Student: The target is the Fe2OG dioxygenase domain of the alpha-ketoglutarate-dependent dioxygenase AlkB homolog from Caulobacter vibrioides: PPDSCLVNLYRDGARMGLHQDRDEADPRFPVLSISLGDTAVFRIGGVNRKDPTRSLRLASGDVCRLLGPARLAFHGVDRILPGSSSLVPGGGRINLTLRRAR

The starting design is a 79-residue minibinder: MSIILSKDIPKSDSEKIKINLAGFIANWDNAEDLKKRLSKENRKVLVKLLLKVFEKVPEKKIKSIEATVDEEGVIHFDV

Computed backbone of the complex, before any changes:
């Protein structure tokens, strides 16, 4: 079971640069990601910053579980697709990331 | 899944907002099952509650809040 939840609200063309989660928790515990609202163009690579990356779309209601090599992969949000959902008033995307920090 | 927003209990230093996803996240092993549990109505309720939390966060392109999740699966926002 998770003990921490990070919630991000993306508005107005927000992006998140390629980064690696450096959570001090044991990486054997998975990360659960819940997407709400506008679709995000999500980018994921490998454990090294220079590794090749690929993109995929995370739409409202998508649930992703990150474990194994993906748990430590560099990742980010290239862009939000404006107007792809009406769920968030005023537009935007909300992402909940559930994890075990301890 | 149940979603609880509690403002009934006075706090000495902070007001806590709670979102209970215990039934929703009990199946860590199956993302597709969890996706099915994110009904249109559940998503609307969840967004409504989360936007109330974000009202207390200064405006920026990405607002971010980290919260604790207790052993019953309830998310506690310290706002």
């Amino acid at each position: 079971p998770p003990d921490s939840c990070l919630v991000n609200l993306y508005r107005d063309g927000a992006r998140m640069g390629l980064h690696q989660d450096r959570d001090e928790a044991d990486p054997r515990f998975p990360v659960l990601s819940i997407s709400l609202g506008d679709t995000a163009v999500f980018r994921i690579g490998g454990v090294n910053r220079k590794d090749p990356t690929r993109s995929l779309r995370l739409a409202s209601g998508d649930v992703c579980r990150l474990l194994g090599p993906a748990r430590l992969a560099f990742h980010g949000v290239d862009r939000i697709l404006p107007g792809s959902s009406s769920l968030v008033p005023g537009g935007g995307r909300i992402n909940l990331t559930l994890r075990r920090a301890r | 899944m149940s979603i609880i927003l509690s403002k009934d209990i006075p706090k000495s230093d902070s007001e806590k907002i709670k979102i209970n996803l215990a039934g929703f996240i009990a199946n860590w092993d199956n993302a597709e099952d969890l996706k099915k549990r994110l009904s249109k109505e559940n998503r609307k309720v969840l967004v409504k509650l989360l936007l109330k939390v974000f009202e207390k966060v200064p405006e920026k392109k990405i607002k971010s809040i980290e919260a604790t999740v207790d052993e019953e699966g309830v998310i506690h926002f310290d706002v």

Where do they meet?

Tutor: The binder's second strand pairs with the target's backbone at Asp3, Cys5, Val7 and Leu9. Its third helix covers a hydrophobic target surface that includes Val7, Leu36, Leu87 and Ile94, while its second helix and nearby loops lie against target Pro2, Leu32, Ile34, Val63 and Leu98. All structures and changes in binding here are computed predictions, unconfirmed by measurement.

Student: Each candidate makes swaps in the incumbent, the best binder so far. How does p.Arg43Asn + p.Lys63Tyr compare with the start?

Tutor: It ranks far lower. In the third helix, Arg43 touches target Leu36, Gly61 and Leu87 and hydrogen-bonds to Ser60; the shorter asparagine keeps only the leucines. On the pairing strand, Tyr63 retains the backbone bond to target Leu9 but loses lysine's packing there. Lost reach or an awkward ring could be responsible.

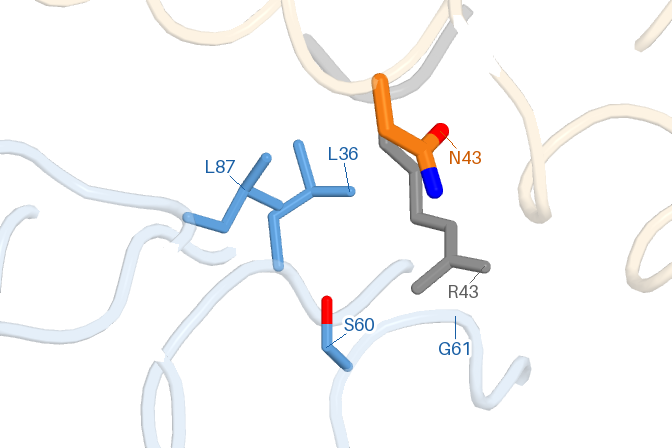
The swap p.Arg43Asn, with the old side chain gray, the new one orange, and target Leu36, Ser60, Gly61 and Leu87 blue. Only one of the repeated predictions is pictured each time, with dashes for its possible hydrogen bonds; only those that persist from model to model count as bonds in the text.

Student: What about p.Ile65Val?

Tutor: It ranks about level, so the start stays. Either residue bonds through its backbone to target Val7. Both are beta-branched, a shape that suits strands, which may explain why the missing methyl matters little.

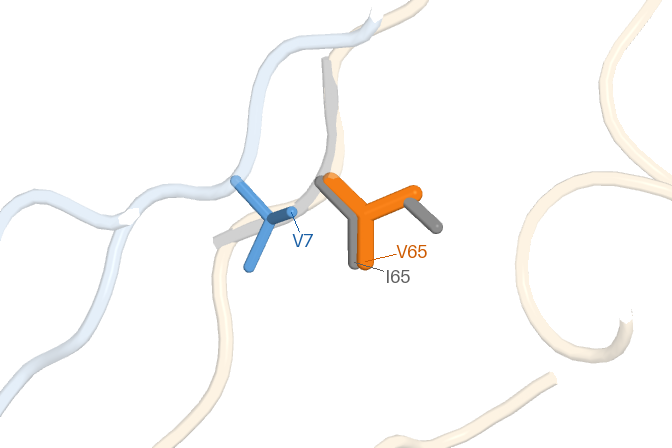
The swap p.Ile65Val beside target Val7.

Student: And p.Trp28Ala + p.Leu34Ala?

Tutor: The ranking hardly moves, and neither is kept. The loop's Trp28 rests against target Pro2, Pro30, Leu32 and Leu98, whereas alanine finds no lasting partner. In the second helix, Ala34 keeps target Val63 but gives up Leu32. A large side chain can evidently touch a broad patch without being essential.

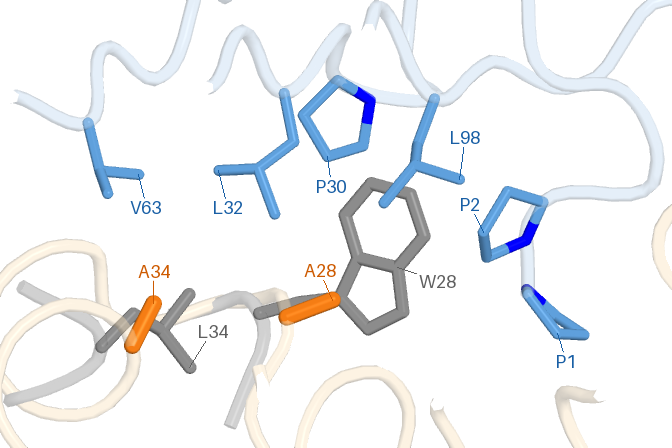
The swaps p.Trp28Ala + p.Leu34Ala with target Pro1, Pro2, Pro30, Leu32, Val63 and Leu98.

Student: What does p.Lys44Thr do?

Tutor: It is expected neither to help nor to hurt, so the incumbent stands. Lys44, in the third helix, leans on target Leu87, which threonine only grazes. That contact seems dispensable.

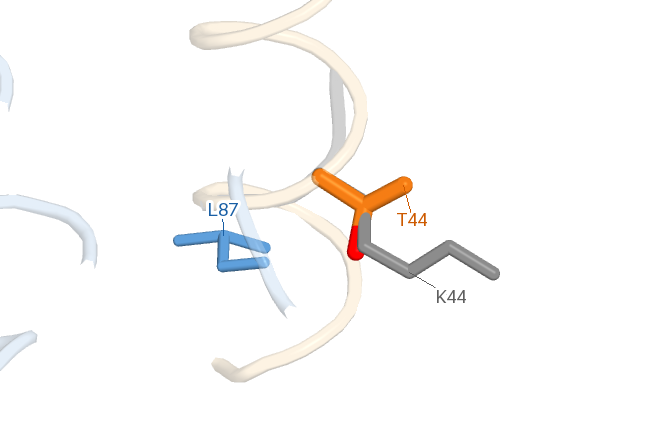
The swap p.Lys44Thr beside target Leu87.

Student: How does p.Leu34Phe + p.Phe54Tyr fare?

Tutor: This pair is expected to hurt and is dropped. Phe34 adds target Ile34 to leucine's partners. In the third helix, Phe54 lies over target Val7, Asn8 and Leu9; tyrosine loses Asn8 but hydrogen-bonds to the backbone of the other two. Those bonds may not repay the cost of stripping water from a hydroxyl, or the ring at 34 may crowd its neighbours.

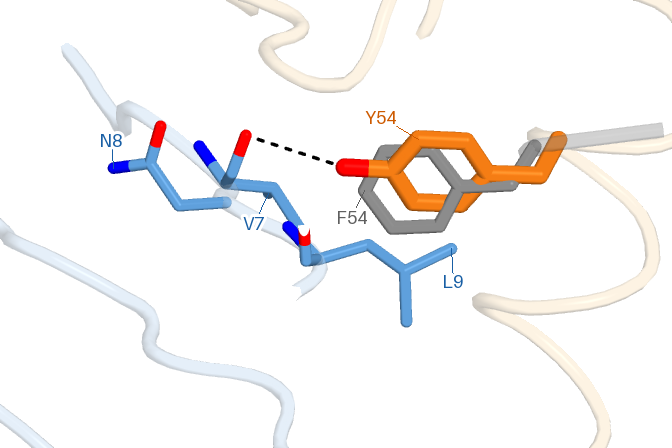
The swap p.Phe54Tyr with target Val7, Asn8 and Leu9.

Student: And p.Leu34Val?

Tutor: It ranks higher and becomes the incumbent. Valine touches target Leu32 and Val63, just as leucine does, and some contacts elsewhere disappear, so the contacts don't explain the gain. Perhaps a compact branched side chain fits this patch more comfortably.

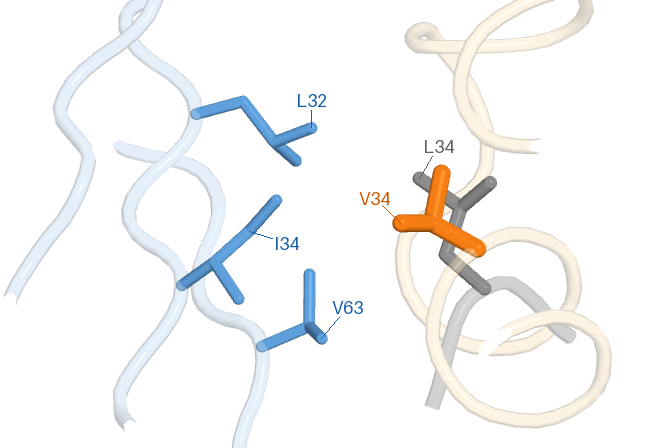
The swap p.Leu34Val among target Leu32, Ile34 and Val63.

Student: With Val34 in the binder, what comes of p.Ile25Leu + p.Ile65Val?

Tutor: No real change in rank, and neither carries forward. Loop residue 25 still meets target Leu98, and residue 65 keeps its backbone bond to target Val7. These conservative swaps appear to preserve both roles.

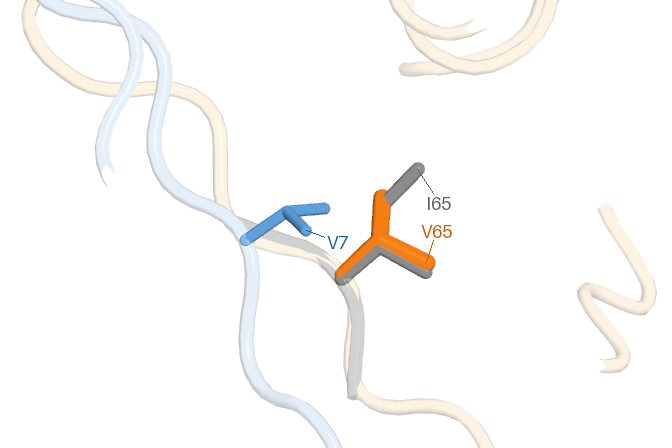
The swap p.Ile65Val next to target Val7.

Student: What about p.Phe54Asn + p.Glu66Ile?

Tutor: That candidate is expected to hurt badly. Asn54 reaches only target Leu9, giving up the ring's contact with Val7 and Asn8. On the strand, Ile66 touches target Leu6 but forfeits glutamate's salt bridge to target Arg99. Hydrophobic cover and a charge pair vanish together, and either loss could matter.

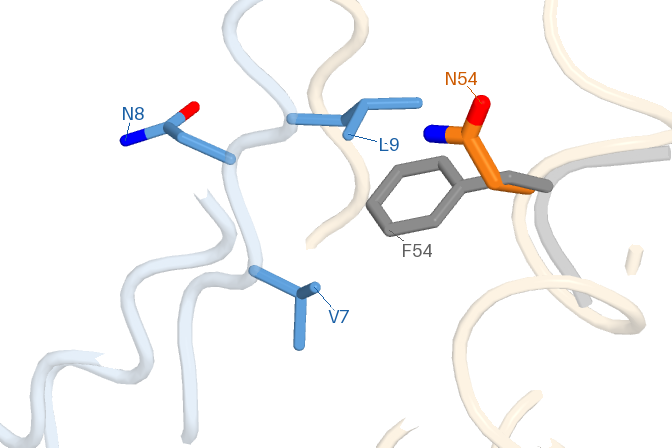
The swap p.Phe54Asn with target Val7, Asn8 and Leu9.

Student: And p.Ala31Ile + p.Leu46Thr?

Tutor: It ranks lower than the incumbent. In the second helix, Ile31 keeps alanine's contact with target Val63 and adds Arg65. In the third, Thr46 scarcely reaches target Leu36, where leucine sits snugly. A small polar residue probably suits that oily spot poorly, though the added bulk at 31 may also cost something.

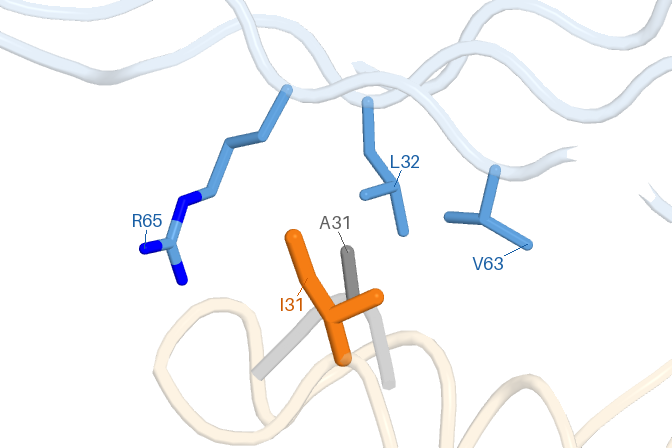
The swap p.Ala31Ile near target Leu32, Val63 and Arg65.

Student: How about p.Leu50Lys + p.Lys63Met?

Tutor: It ranks much lower, and the binder shifts on the target. Leu50, in the third helix, nestles among target Val7, Ile94 and Leu96. Lysine leaves that cluster, touching target Leu9 and bonding to the backbone of Gly91. Met63 preserves the backbone bond and packing with target Leu9, so a charge in the hydrophobic cluster is the likelier cause, although it isn't isolated.

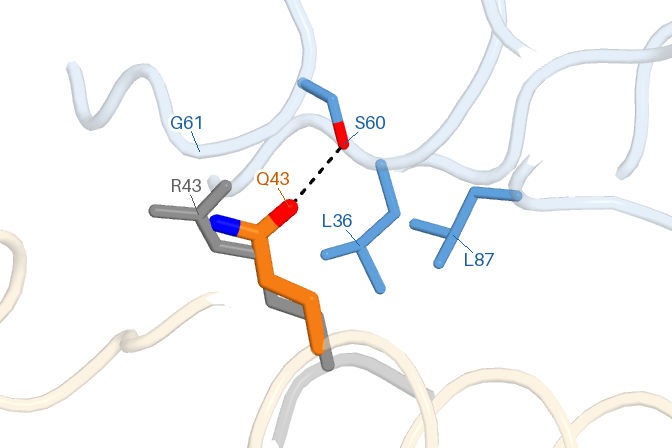
The swap p.Arg43Gln with target Leu36, Ser60, Gly61 and Leu87.

Student: Stepping back to the candidate just before that one, how does p.Arg43Gln + p.Ile65Val compare with the same incumbent?

Tutor: It ranks about the same and is not kept. Gln43 holds target Leu36 and Leu87, loses Gly61, and hydrogen-bonds to Ser60. Arginine's charge therefore seems unnecessary, and glutamine's extra length over asparagine may let it reach the serine.

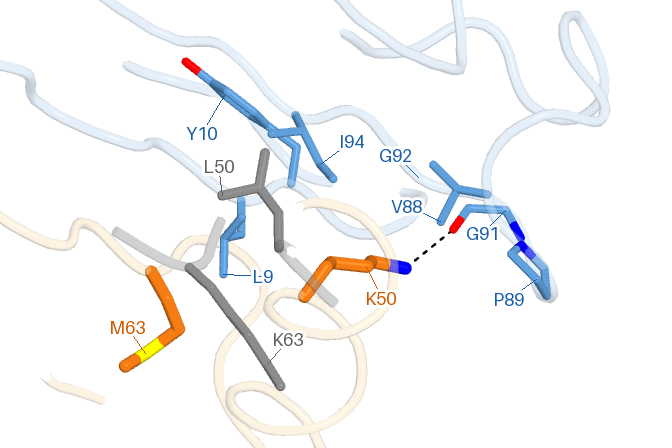
The swaps p.Leu50Lys + p.Lys63Met, with the old binder laid onto the new pose, near target Leu9, Val88, Gly91 and Ile94.

Student: What happens with p.Lys63Thr + p.Ser64Thr?

Tutor: The pair is expected to help, and both join Val34 in the incumbent. Thr63 keeps the backbone bond to target Leu9 without lysine's packing. Thr64 retains serine's hydrogen bond to target Asn8 and now also nestles against Leu6 and Asn8. Elsewhere, binder Asp29 gains a salt bridge to target Arg65. Threonine's preference for strands and the added methyl at 64 are plausible reasons, but the credit belongs to the pair.

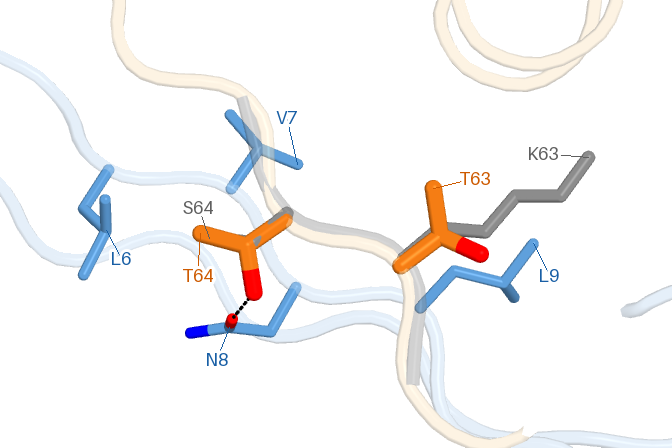
The swaps p.Lys63Thr + p.Ser64Thr along target Leu6, Val7, Asn8 and Leu9.

Student: And p.Leu21Phe + p.Leu46Phe?

Tutor: This one ranks lower and is set aside. The loop's Phe21 settles against target Leu96, which leucine only brushes, but Phe46 largely loses target Leu36. Binder Leu38 also parts from target Ile34. The rings may disturb more packing than they supply.

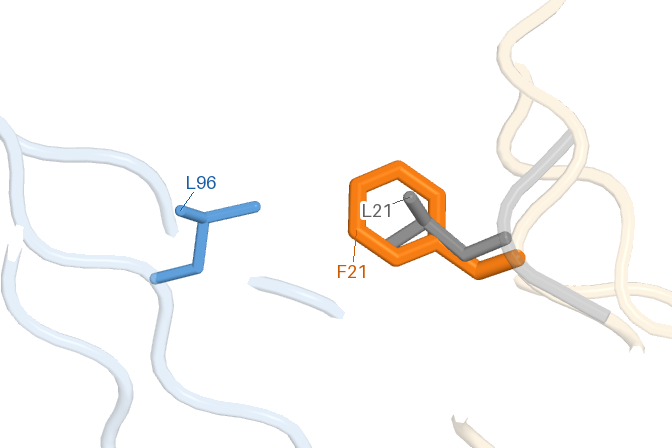
The swap p.Leu21Phe beside target Leu96.

Student: What of p.Leu46Met + p.Lys61Asp?

Tutor: Together they are expected to hurt. Met46 keeps target Leu36 and adds Leu96. In the loop before the pairing strand, Asp61 holds the backbone bond to target Arg11 but loses lysine's contact with Gly13 and Ala14. The shorter, oppositely charged side chain could be the trouble, as could methionine's flexibility.

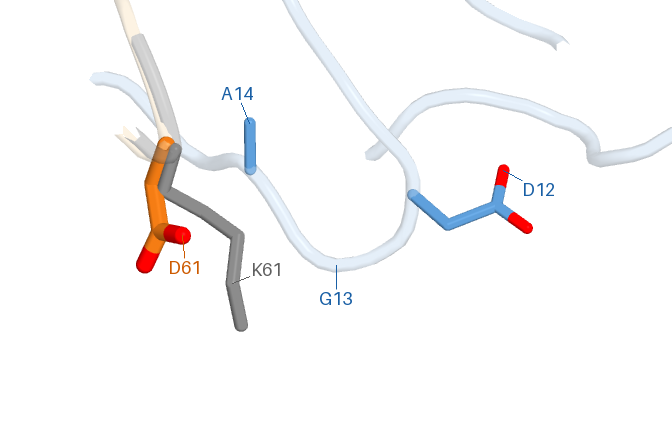
The swap p.Lys61Asp near target Asp12, Gly13 and Ala14.

Student: How does p.Phe54Trp + p.Lys61Glu rank?

Tutor: Far lower, so the incumbent stays. Trp54 keeps phenylalanine's partners and adds target Ile94. Glu61 retains target Ala14 and the backbone bond to Arg11, but loses Gly13. An acid at 61 might be repelled by nearby target Asp12, which would fit the aspartate result too. Tryptophan may also be too bulky.

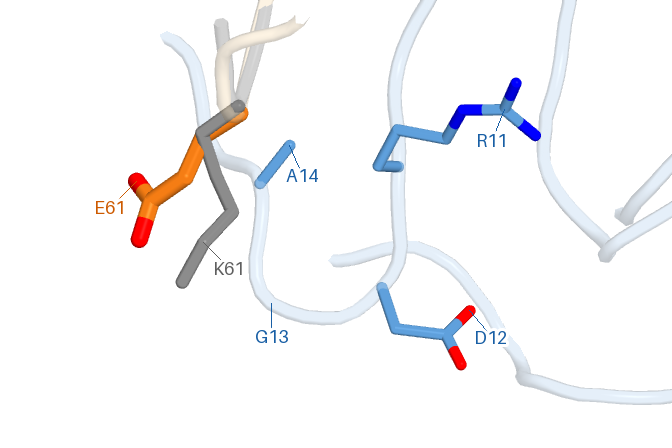
The swap p.Lys61Glu with target Arg11, Asp12, Gly13 and Ala14.

Student: And p.Thr63Trp?

Tutor: It is expected to hurt greatly. Tryptophan keeps the backbone bond to target Leu9 and adds packing there, yet binder Phe54 loses target Asn8, and binder Glu59 loses target Arg11. This swap stands alone, suggesting that a big ring here unsettles its surroundings, as the earlier tyrosine may also do.

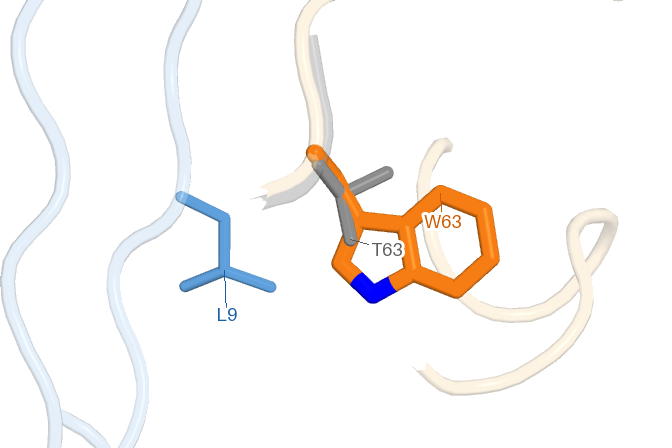
The swap p.Thr63Trp beside target Leu9.

Student: What about p.Phe24Leu + p.Ile25Leu?

Tutor: It ranks higher and takes over as incumbent. In this loop, Phe24 has no stable target partner, and Leu24 merely brushes target Ile34; residue 25 meets target Leu98 either way. Binder Leu38 gains target Leu36 and Gly61, while the salt bridge to target Arg65 goes. The direct contacts explain little, though the loop may settle differently.

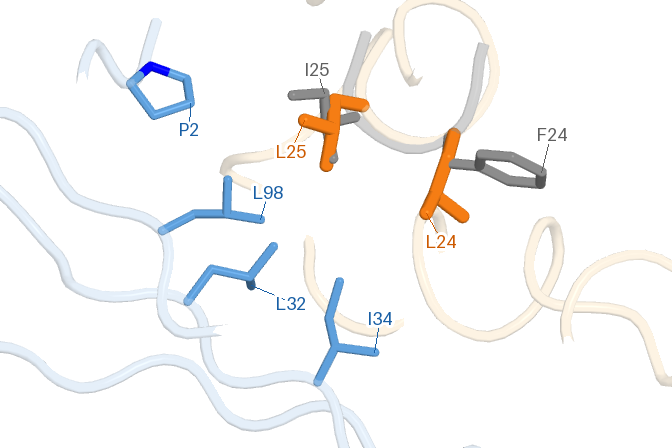
The swaps p.Phe24Leu + p.Ile25Leu with target Pro2, Leu32, Ile34 and Leu98.

Student: And p.Trp28Phe + p.Lys35Arg?

Tutor: The rank is essentially unchanged, and neither is adopted. Phe28 keeps target Pro2 and Leu32 but loses Pro1. In the second helix, Arg35 reproduces lysine's salt bridge to target Asp62 and its contact with Val63. Similar chemistry seems to do a similar job.

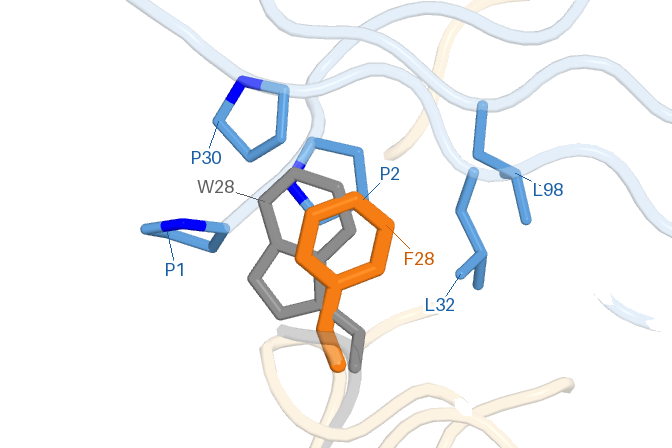
The swap p.Trp28Phe with target Pro1, Pro2, Pro30, Leu32 and Leu98.

Student: Which design comes out best overall?

Tutor: The one carrying p.Phe24Leu + p.Ile25Leu + p.Leu34Val + p.Lys63Thr + p.Ser64Thr, which ranks far higher than the start and has a confidently predicted interface: MSIILSKDIPKSDSEKIKINLAGLLANWDNAEDVKKRLSKENRKVLVKLLLKVFEKVPEKKITTIEATVDEEGVIHFDV

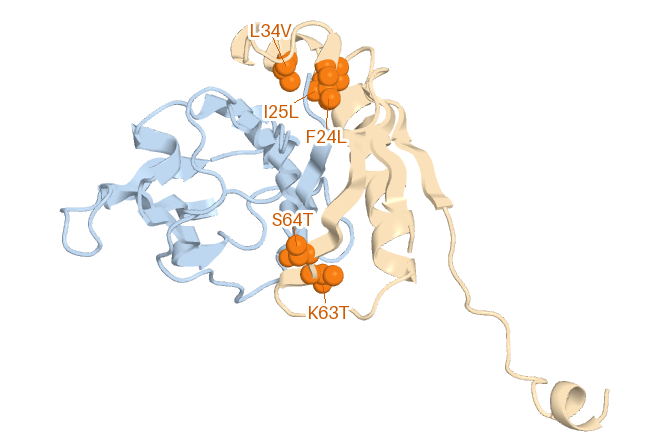
The final complex, target pale blue and binder pale orange, with side chains that differ from the start as orange spheres.

Student: So what does this target want from a binder?

Tutor: The predictions favor a strand paired with the target's Asp3 to Leu9 stretch, with threonines at binder positions 63 and 64 and isoleucine or valine at 65. Beside it, they favor hydrophobic helix residues: binder Leu46 on target Leu36, binder Leu50 among target Val7, Ile94 and Leu96, and binder Phe54 over the target strand. They also favor a compact Val34 and the Leu24 and Leu25 pair in the binder, while positions 28, 35 and 44 tolerate some change and 43 accepts glutamine.

The clearest thing to avoid is tryptophan at 63. Paired swaps argue, less certainly, against a charge at 50, an acid at 61, asparagine at 43, replacing binder Leu46 or Phe54, and giving up the salt bridge from binder Glu66 to target Arg99. Across this site, the predictions favor side chains that fit over larger ones that merely touch more.